# Fitting a minibinder to a Streptomyces carrier domain

How can a small protein cover an oily patch that has charges and polar groups all around it? That is the problem posed by our target, a carrier domain-containing protein from Streptomyces. Its mostly helical site mixes leucines and isoleucine with glutamates, serine, threonines and glutamine.

Target sequence: MTSSTGTPALNEDETRSKVYAIVGAMAPAGDATLTDDTELFADLAYDSLRLIELTLALEEGFGLGELAQERTATVTTLGDIVRLVTEVRRETEARRAEAGR

Starting binder, 76 residues: SNLSPPEAAAREQAAIHAAKAIPRGKSEEEVIEKIKKEGFTLAELDHVADLLEALDPKYKERFLKIREKALKEIGQ

This is the structural model for those sequences.
């Protein structure tokens, strides 16, 4: 690939796989098929307590800083989470590269 | 409460984020400022405390102390 900037797909695939694992482990219905269109409330029966636990698990599992309220308020599907985590992960890695060296 | 469904959802998101501040180890000042910024009612603060108790009773204990200071500052 002539553009190294054009190959984020493997990182997103790894992010998606880990998001699915975390979200699935916390869902009351453990046999649901997970896709990017799967909805946290309607399909997985999440509630407010599970959302707190999920948010903390995502922050810890990906080594992220605090996920801001305004960024998480519009999240309804697994695809929304994957996109959010992918973006924040890139930001976090960029900040660590600057600060750590 | 007489909030519309979207308004109720927004208040619940605010409660979730305020509750999360405790297990994340936010300072007392940061949590007080969150309470002030959101303008939580007493019922909403009770709801945050209930969420925290479900996570860990120690989180509720810490939150109740912070809440008391926040209410004193607001009433000041």
């Amino acid at each position: 690939m002539t553009s190294s900037t054009g190959t984020p797909a493997l990182n997103e695939d790894e992010t998606r796989s880990k998001v699915y694992a975390i979200v699935g482990a916390m869902a009351p219905a453990g046999d649901a098929t997970l896709t990017d269109d799967t909805e946290l409330f309607a399909d997985l029966a999440y509630d407010s307590l599970r959302l707190i636990e999920l948010t903390l698990a995502l922050e810890e599992g990906f080594g992220l800083g605090e996920l801001a309220q305004e960024r998480t308020a519009t999240v309804t599907t697994l695809g929304d989470i994957v996109r959010l985590v992918t973006e924040v992960r890139r930001e976090t890695e960029a900040r660590r590269a600057e600060a750590g060296r | 409460s007489n909030l519309s469904p979207p308004e109720a959802a927004a208040r619940e998101q605010a409660a979730i984020h305020a509750a999360k501040a405790i297990p994340r180890g936010k300072s007392e000042e940061e949590v007080i400022e969150k309470i002030k910024k959101e303008g939580f009612t007493l019922a909403e603060l009770d709801h945050v405390a209930d969420l925290l108790e479900a996570l860990d009773p120690k989180y509720k204990e810490r939150f109740l102390k912070i809440r008391e200071k926040a209410l004193k500052e607001i009433g000041q």

All structures and binding outcomes here are computed predictions, and none is measured in an experiment. Each mutant is made from the baseline, the best design so far, and compared with it. Replacements are always in the binder.

## The leucine-rich patch and its rim

Problem: What does K20->L, in helix 1, do to predicted binding?

Solution: Computed binding goes down, and the baseline stays. K20 lies against target T55, whereas the leucine meets target A57 with the binder in a different pose. Because the whole binder moves, this says little about leucine's fit in the original spot.

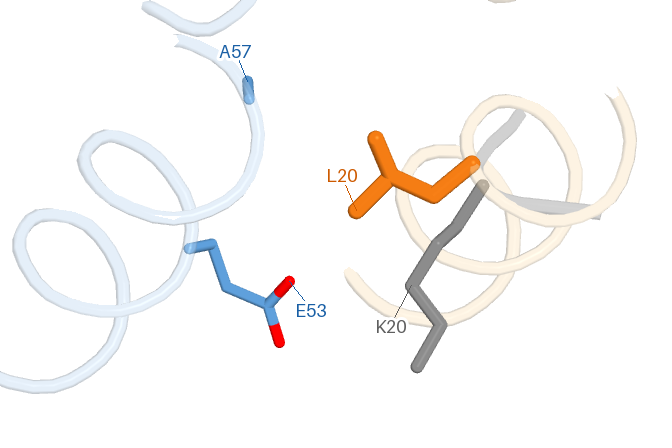
K20->L near target E53 and A57, with the old binder laid onto the new pose, the old side chain gray, the new one orange and target residues blue. Here and below, any dashes link polar atoms that lie close in one sampled model; some don't hold up in repeat predictions, and the text doesn't count them.

Problem: How does L55->V, in helix 3, fare?

Solution: The mutant ranks far worse and is dropped. Binder L55 rests on target L49, I52 and E53; with valine, the model finds no reliable placement. The shorter side chain may fail to reach across this patch.

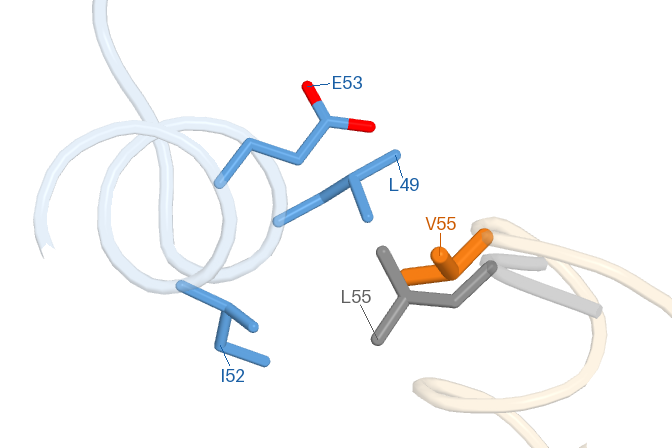
L55->V beside target L49, I52 and E53.

Problem: What follows from reversing a charge in helix 1 with R24->E?

Solution: The mutant is far less likely to bind, by the model, so R24 stays. Arginine forms a salt bridge with target E59 and touches E66. Glutamate puts a negative charge near both acids, and repulsion probably outweighs a new contact between binder L51 and target S48.

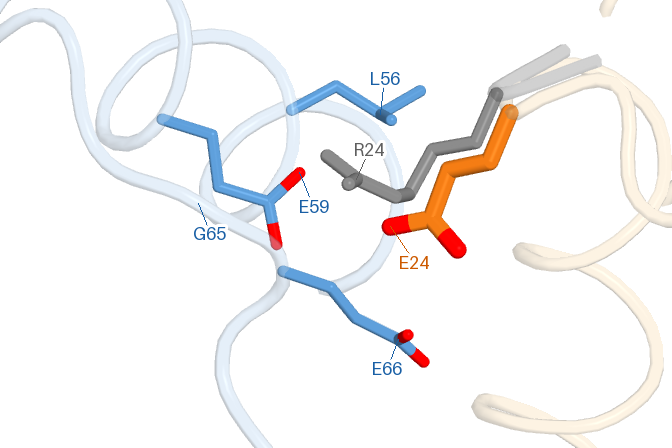
R24->E with target L56, E59, G65 and E66.

## The polar edges

Problem: E12->D shortens a helix 1 side chain by one carbon. Does that matter?

Solution: It is predicted to be very damaging and is not kept. E12 touches and hydrogen-bonds to target S48, while the aspartate mutant has no dependable pose. The charge is unchanged, so lost reach or aspartate's poorer fit in helices may be responsible.

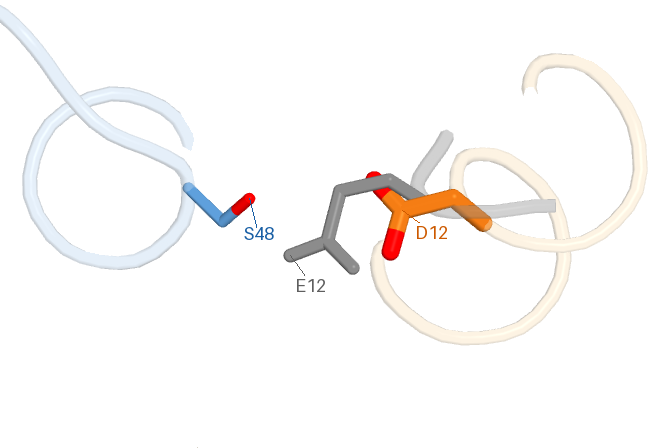
E12->D next to target S48.

Problem: What happens with K26->Y, in the loop after helix 1?

Solution: Computed binding falls sharply, and lysine stays. Its salt bridge with target E66 gives way to a hydrogen bond and packing from tyrosine. A neutral partner seems a poor substitute beside this acid.

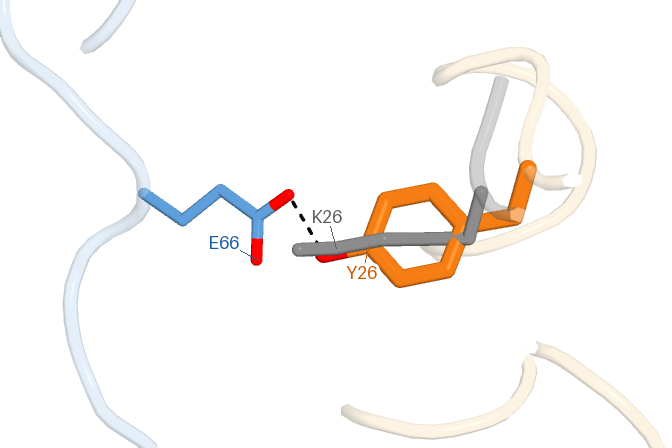
K26->Y next to target E66.

Problem: How does the larger ring of H17->W, in helix 1, affect the ranking?

Solution: The mutant ranks about the same, leaving the baseline in place. Both rings lie against target Q69, and binder L51 gains contact with target L49. The extra bulk apparently finds little to do.

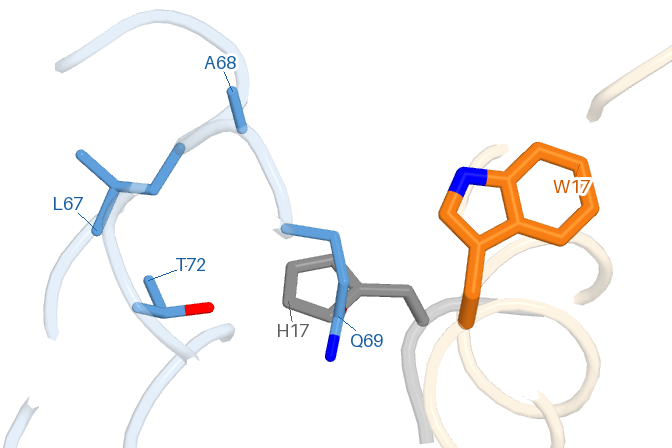
H17->W with target L67, A68, Q69 and T72.

Problem: One turn earlier in that helix, what does Q13->H do?

Solution: Computed binding goes up, and this mutant becomes the baseline. Q13 simply touches target A73. Histidine nestles against target Q69, T72 and A73, hydrogen-bonding to T72 and to the backbone of the other two. Binder E38 also gains a hydrogen bond to Q69, and K20 touches target E66. A compact ring with polar nitrogens seems well matched to this end of the target helix.

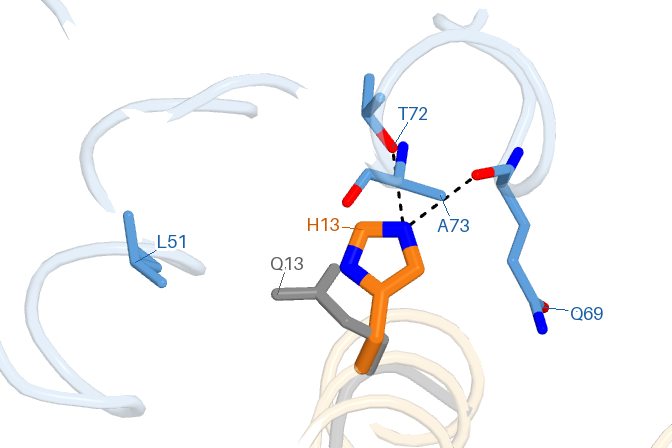
Q13->H with target L51, Q69, T72 and A73.

## The middle of the site and the binder's framework

Problem: What is the effect of I16->F, in helix 1?

Solution: The mutant ranks much worse and is set aside. Isoleucine sits on target S48, L51 and I52; phenylalanine trades S48 for T55. Binder K20 exchanges its packing on target E66 for a salt bridge and loses a hydrogen bond to the target L67 backbone. The ring may be too bulky to leave its neighbours undisturbed.

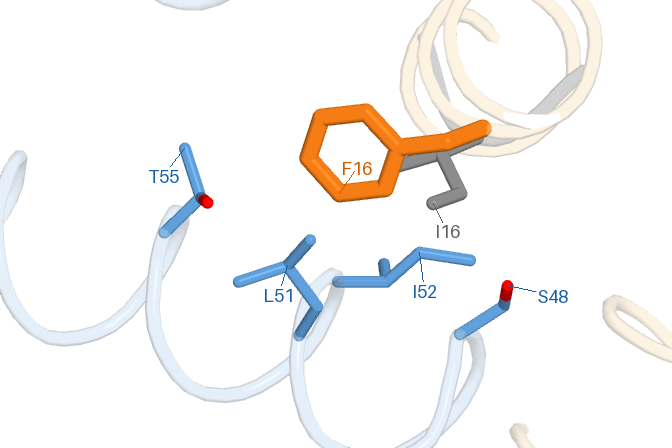
I16->F with target S48, L51, I52 and T55.

Problem: What comes of P23->A, near the end of helix 1?

Solution: It is predicted to be advantageous and joins the baseline. Proline leans on target L56, which alanine only grazes, and binder K20 loses its packing on target E66. The contacts do not explain the gain, though alanine may make a more regular helix.

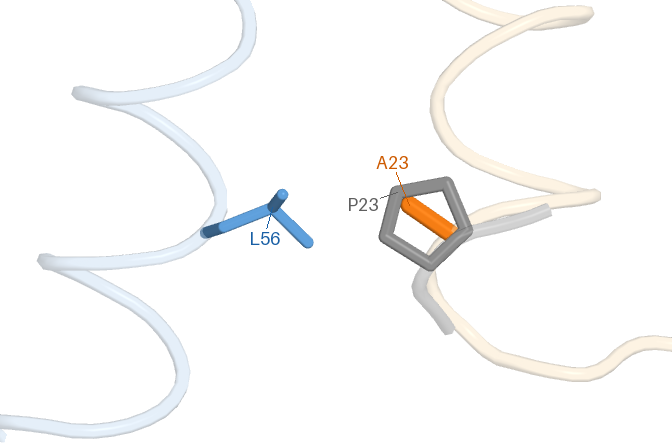
P23->A beside target L56.

Problem: Does I66->V, in helix 4, change the prediction?

Solution: Computed binding is essentially unchanged, and I66 stays. Neither side chain makes lasting contact with the target, which probably explains the indifference.

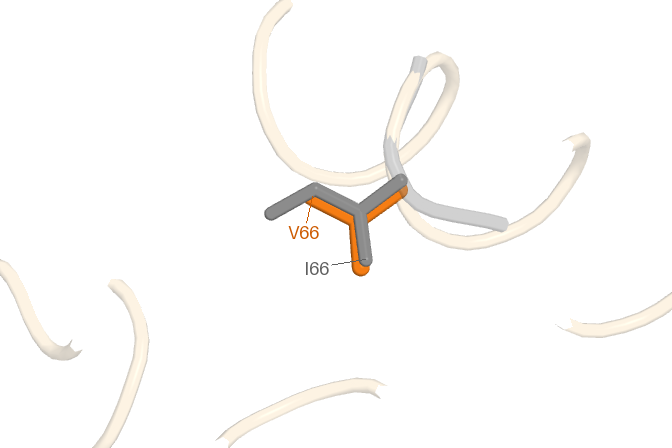
I66->V, with no target residue near enough to draw.

Problem: How does K20->L fare on the present baseline, paired with D46->E in helix 3?

Solution: The mutant is more likely to bind, by the model, and both replacements are carried forward. By now K20 touches target T55, L56 and E59, with a salt bridge to E59 and a hydrogen bond to the L67 backbone. Leucine instead covers target I52, T55 and L56, a plausible hydrophobic match, while binder R24 takes over the backbone bond. Position 46 has no persistent target contact before or after.

Neither replacement can claim the gain alone. Since K20->L ranks worse on the starting design, its effect may depend on E46, H13 or A23.

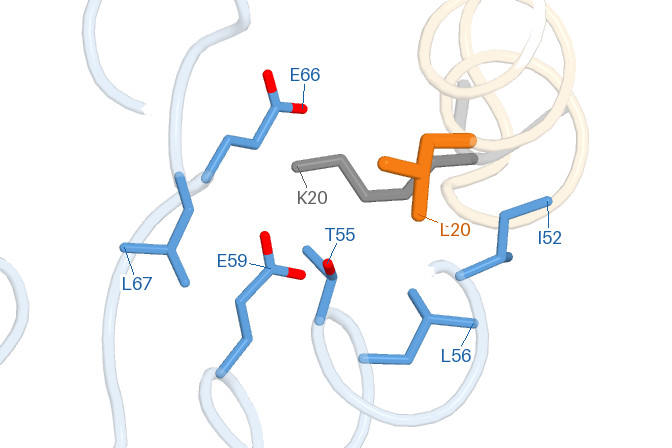
K20->L with target I52, T55, L56, E59, E66 and L67.

## Helix 3 and the target's acids

Problem: What does a positive charge introduced by A54->R, in helix 3, do?

Solution: It is predicted to be tolerated, without advantage, so A54 stays. Arginine keeps alanine's contact with target L49 and adds a salt bridge to target D47, while binder A23 settles against target L56. The bridge may gain little over leaving both charges in water.

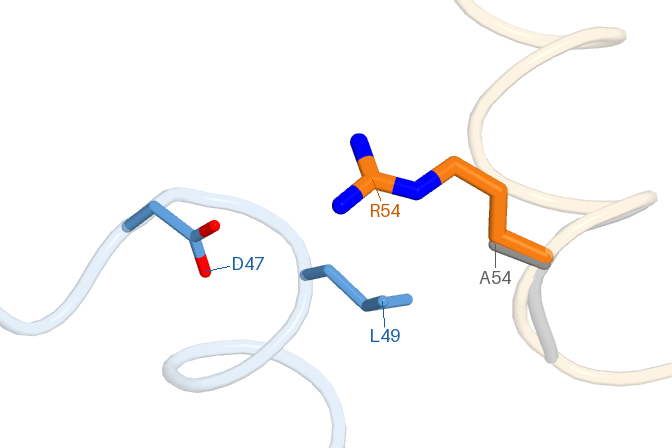
A54->R with target D47 and L49.

Problem: What about L51->F in the same binder helix?

Solution: Computed binding drops steeply, and the mutant is discarded. Leucine rests on target S48 and I52, but phenylalanine meets target A25, M26 and A57 in another pose. The ring perhaps cannot fit the original seat.

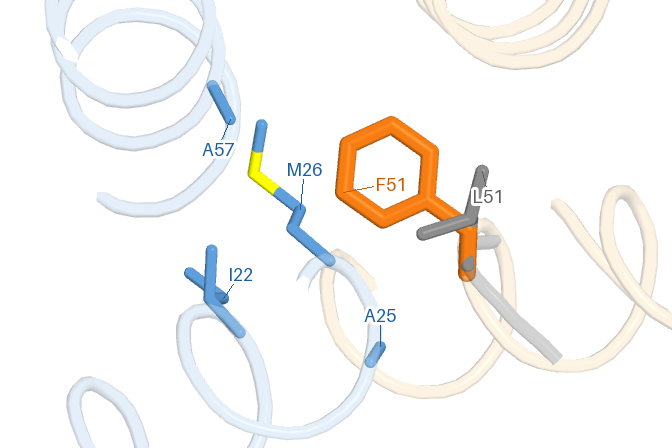
L51->F with target I22, A25, M26 and A57, the old binder laid onto the new pose.

Problem: Back in helix 1, how does R24->H compare?

Solution: It ranks level with the baseline, which keeps R24. Arginine pairs with target E59, touches E66 and hydrogen-bonds to the L67 backbone. Histidine hydrogen-bonds to E59 and packs against both acids. Binder A23 gains contact with target L56, and binder L55 loses target E53. A salt bridge here is apparently not essential.

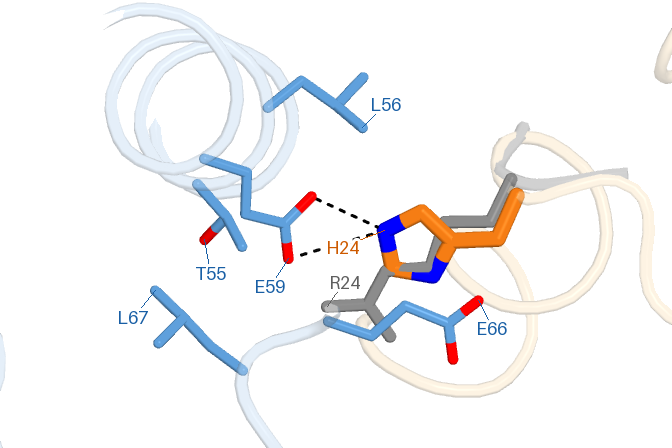
R24->H with target T55, L56, E59, E66 and L67.

Problem: What do A14->Q and R24->Q, both in helix 1, do together?

Solution: The pair is predicted to be severely damaging and is not adopted. Q24 hydrogen-bonds to target E59 but gives up the salt bridge and arginine's contacts with E66 and L67. Q14 loses alanine's faint contact with target Q69, and the hydrogen bonds from binder K34 and E38 to Q69 disappear. Either replacement, or both, could be responsible.

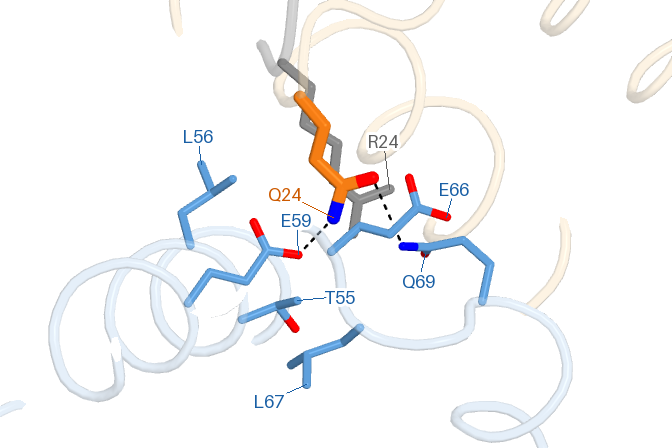
R24->Q with target T55, L56, E59, E66, L67 and Q69.

Problem: What results from combining R24->E in helix 1 with L55->F in helix 3?

Solution: The mutant ranks far worse, and the baseline stands. No trustworthy pose emerges to replace R24's hold on target E59, E66 and L67, or L55's on target L49, I52 and E53. R24->E is already damaging alone in the model, so phenylalanine cannot be judged separately.

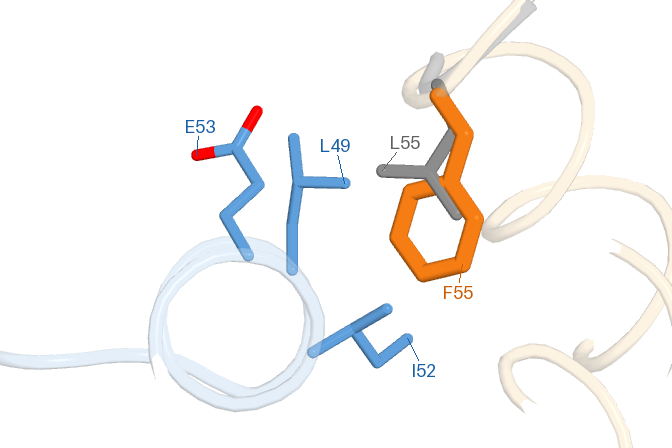
L55->F with target L49, I52 and E53, the mutant laid onto the earlier design's pose.

## What the target asks of a binder

The best design carries Q13->H, K20->L, P23->A and D46->E. It ranks far better than the start, and its interface is predicted with confidence.

Final sequence: SNLSPPEAAAREHAAIHAALAIARGKSEEEVIEKIKKEGFTLAELEHVADLLEALDPKYKERFLKIREKALKEIGQ

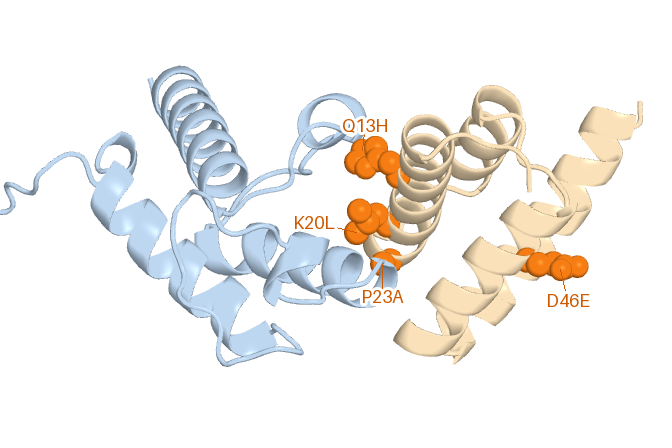
The whole final complex, with the target pale blue, the binder pale orange and side chains that differ from the start as orange spheres.

The predictions favor an aliphatic core of binder I16, L51 and L55 around target I52. L20 joins it, though its support comes only alongside the other retained replacements. Alanine is preferred to proline at binder position 23.

At the polar edges, they favor binder E12 reaching target S48, and H13 hydrogen-bonding to target T72 and the nearby backbone, with binder K34 and E38 holding target Q69. Facing target E59 and E66, they favor arginine or histidine at position 24 and lysine at 26. Binder positions 17, 54 and 66 accept the replacements tried, without gain.

By the model, the things to avoid are phenylalanine at binder positions 16 or 51, shorter side chains at 12 or 55, tyrosine at 26, and a negative charge at 24, where it faces the target's acids.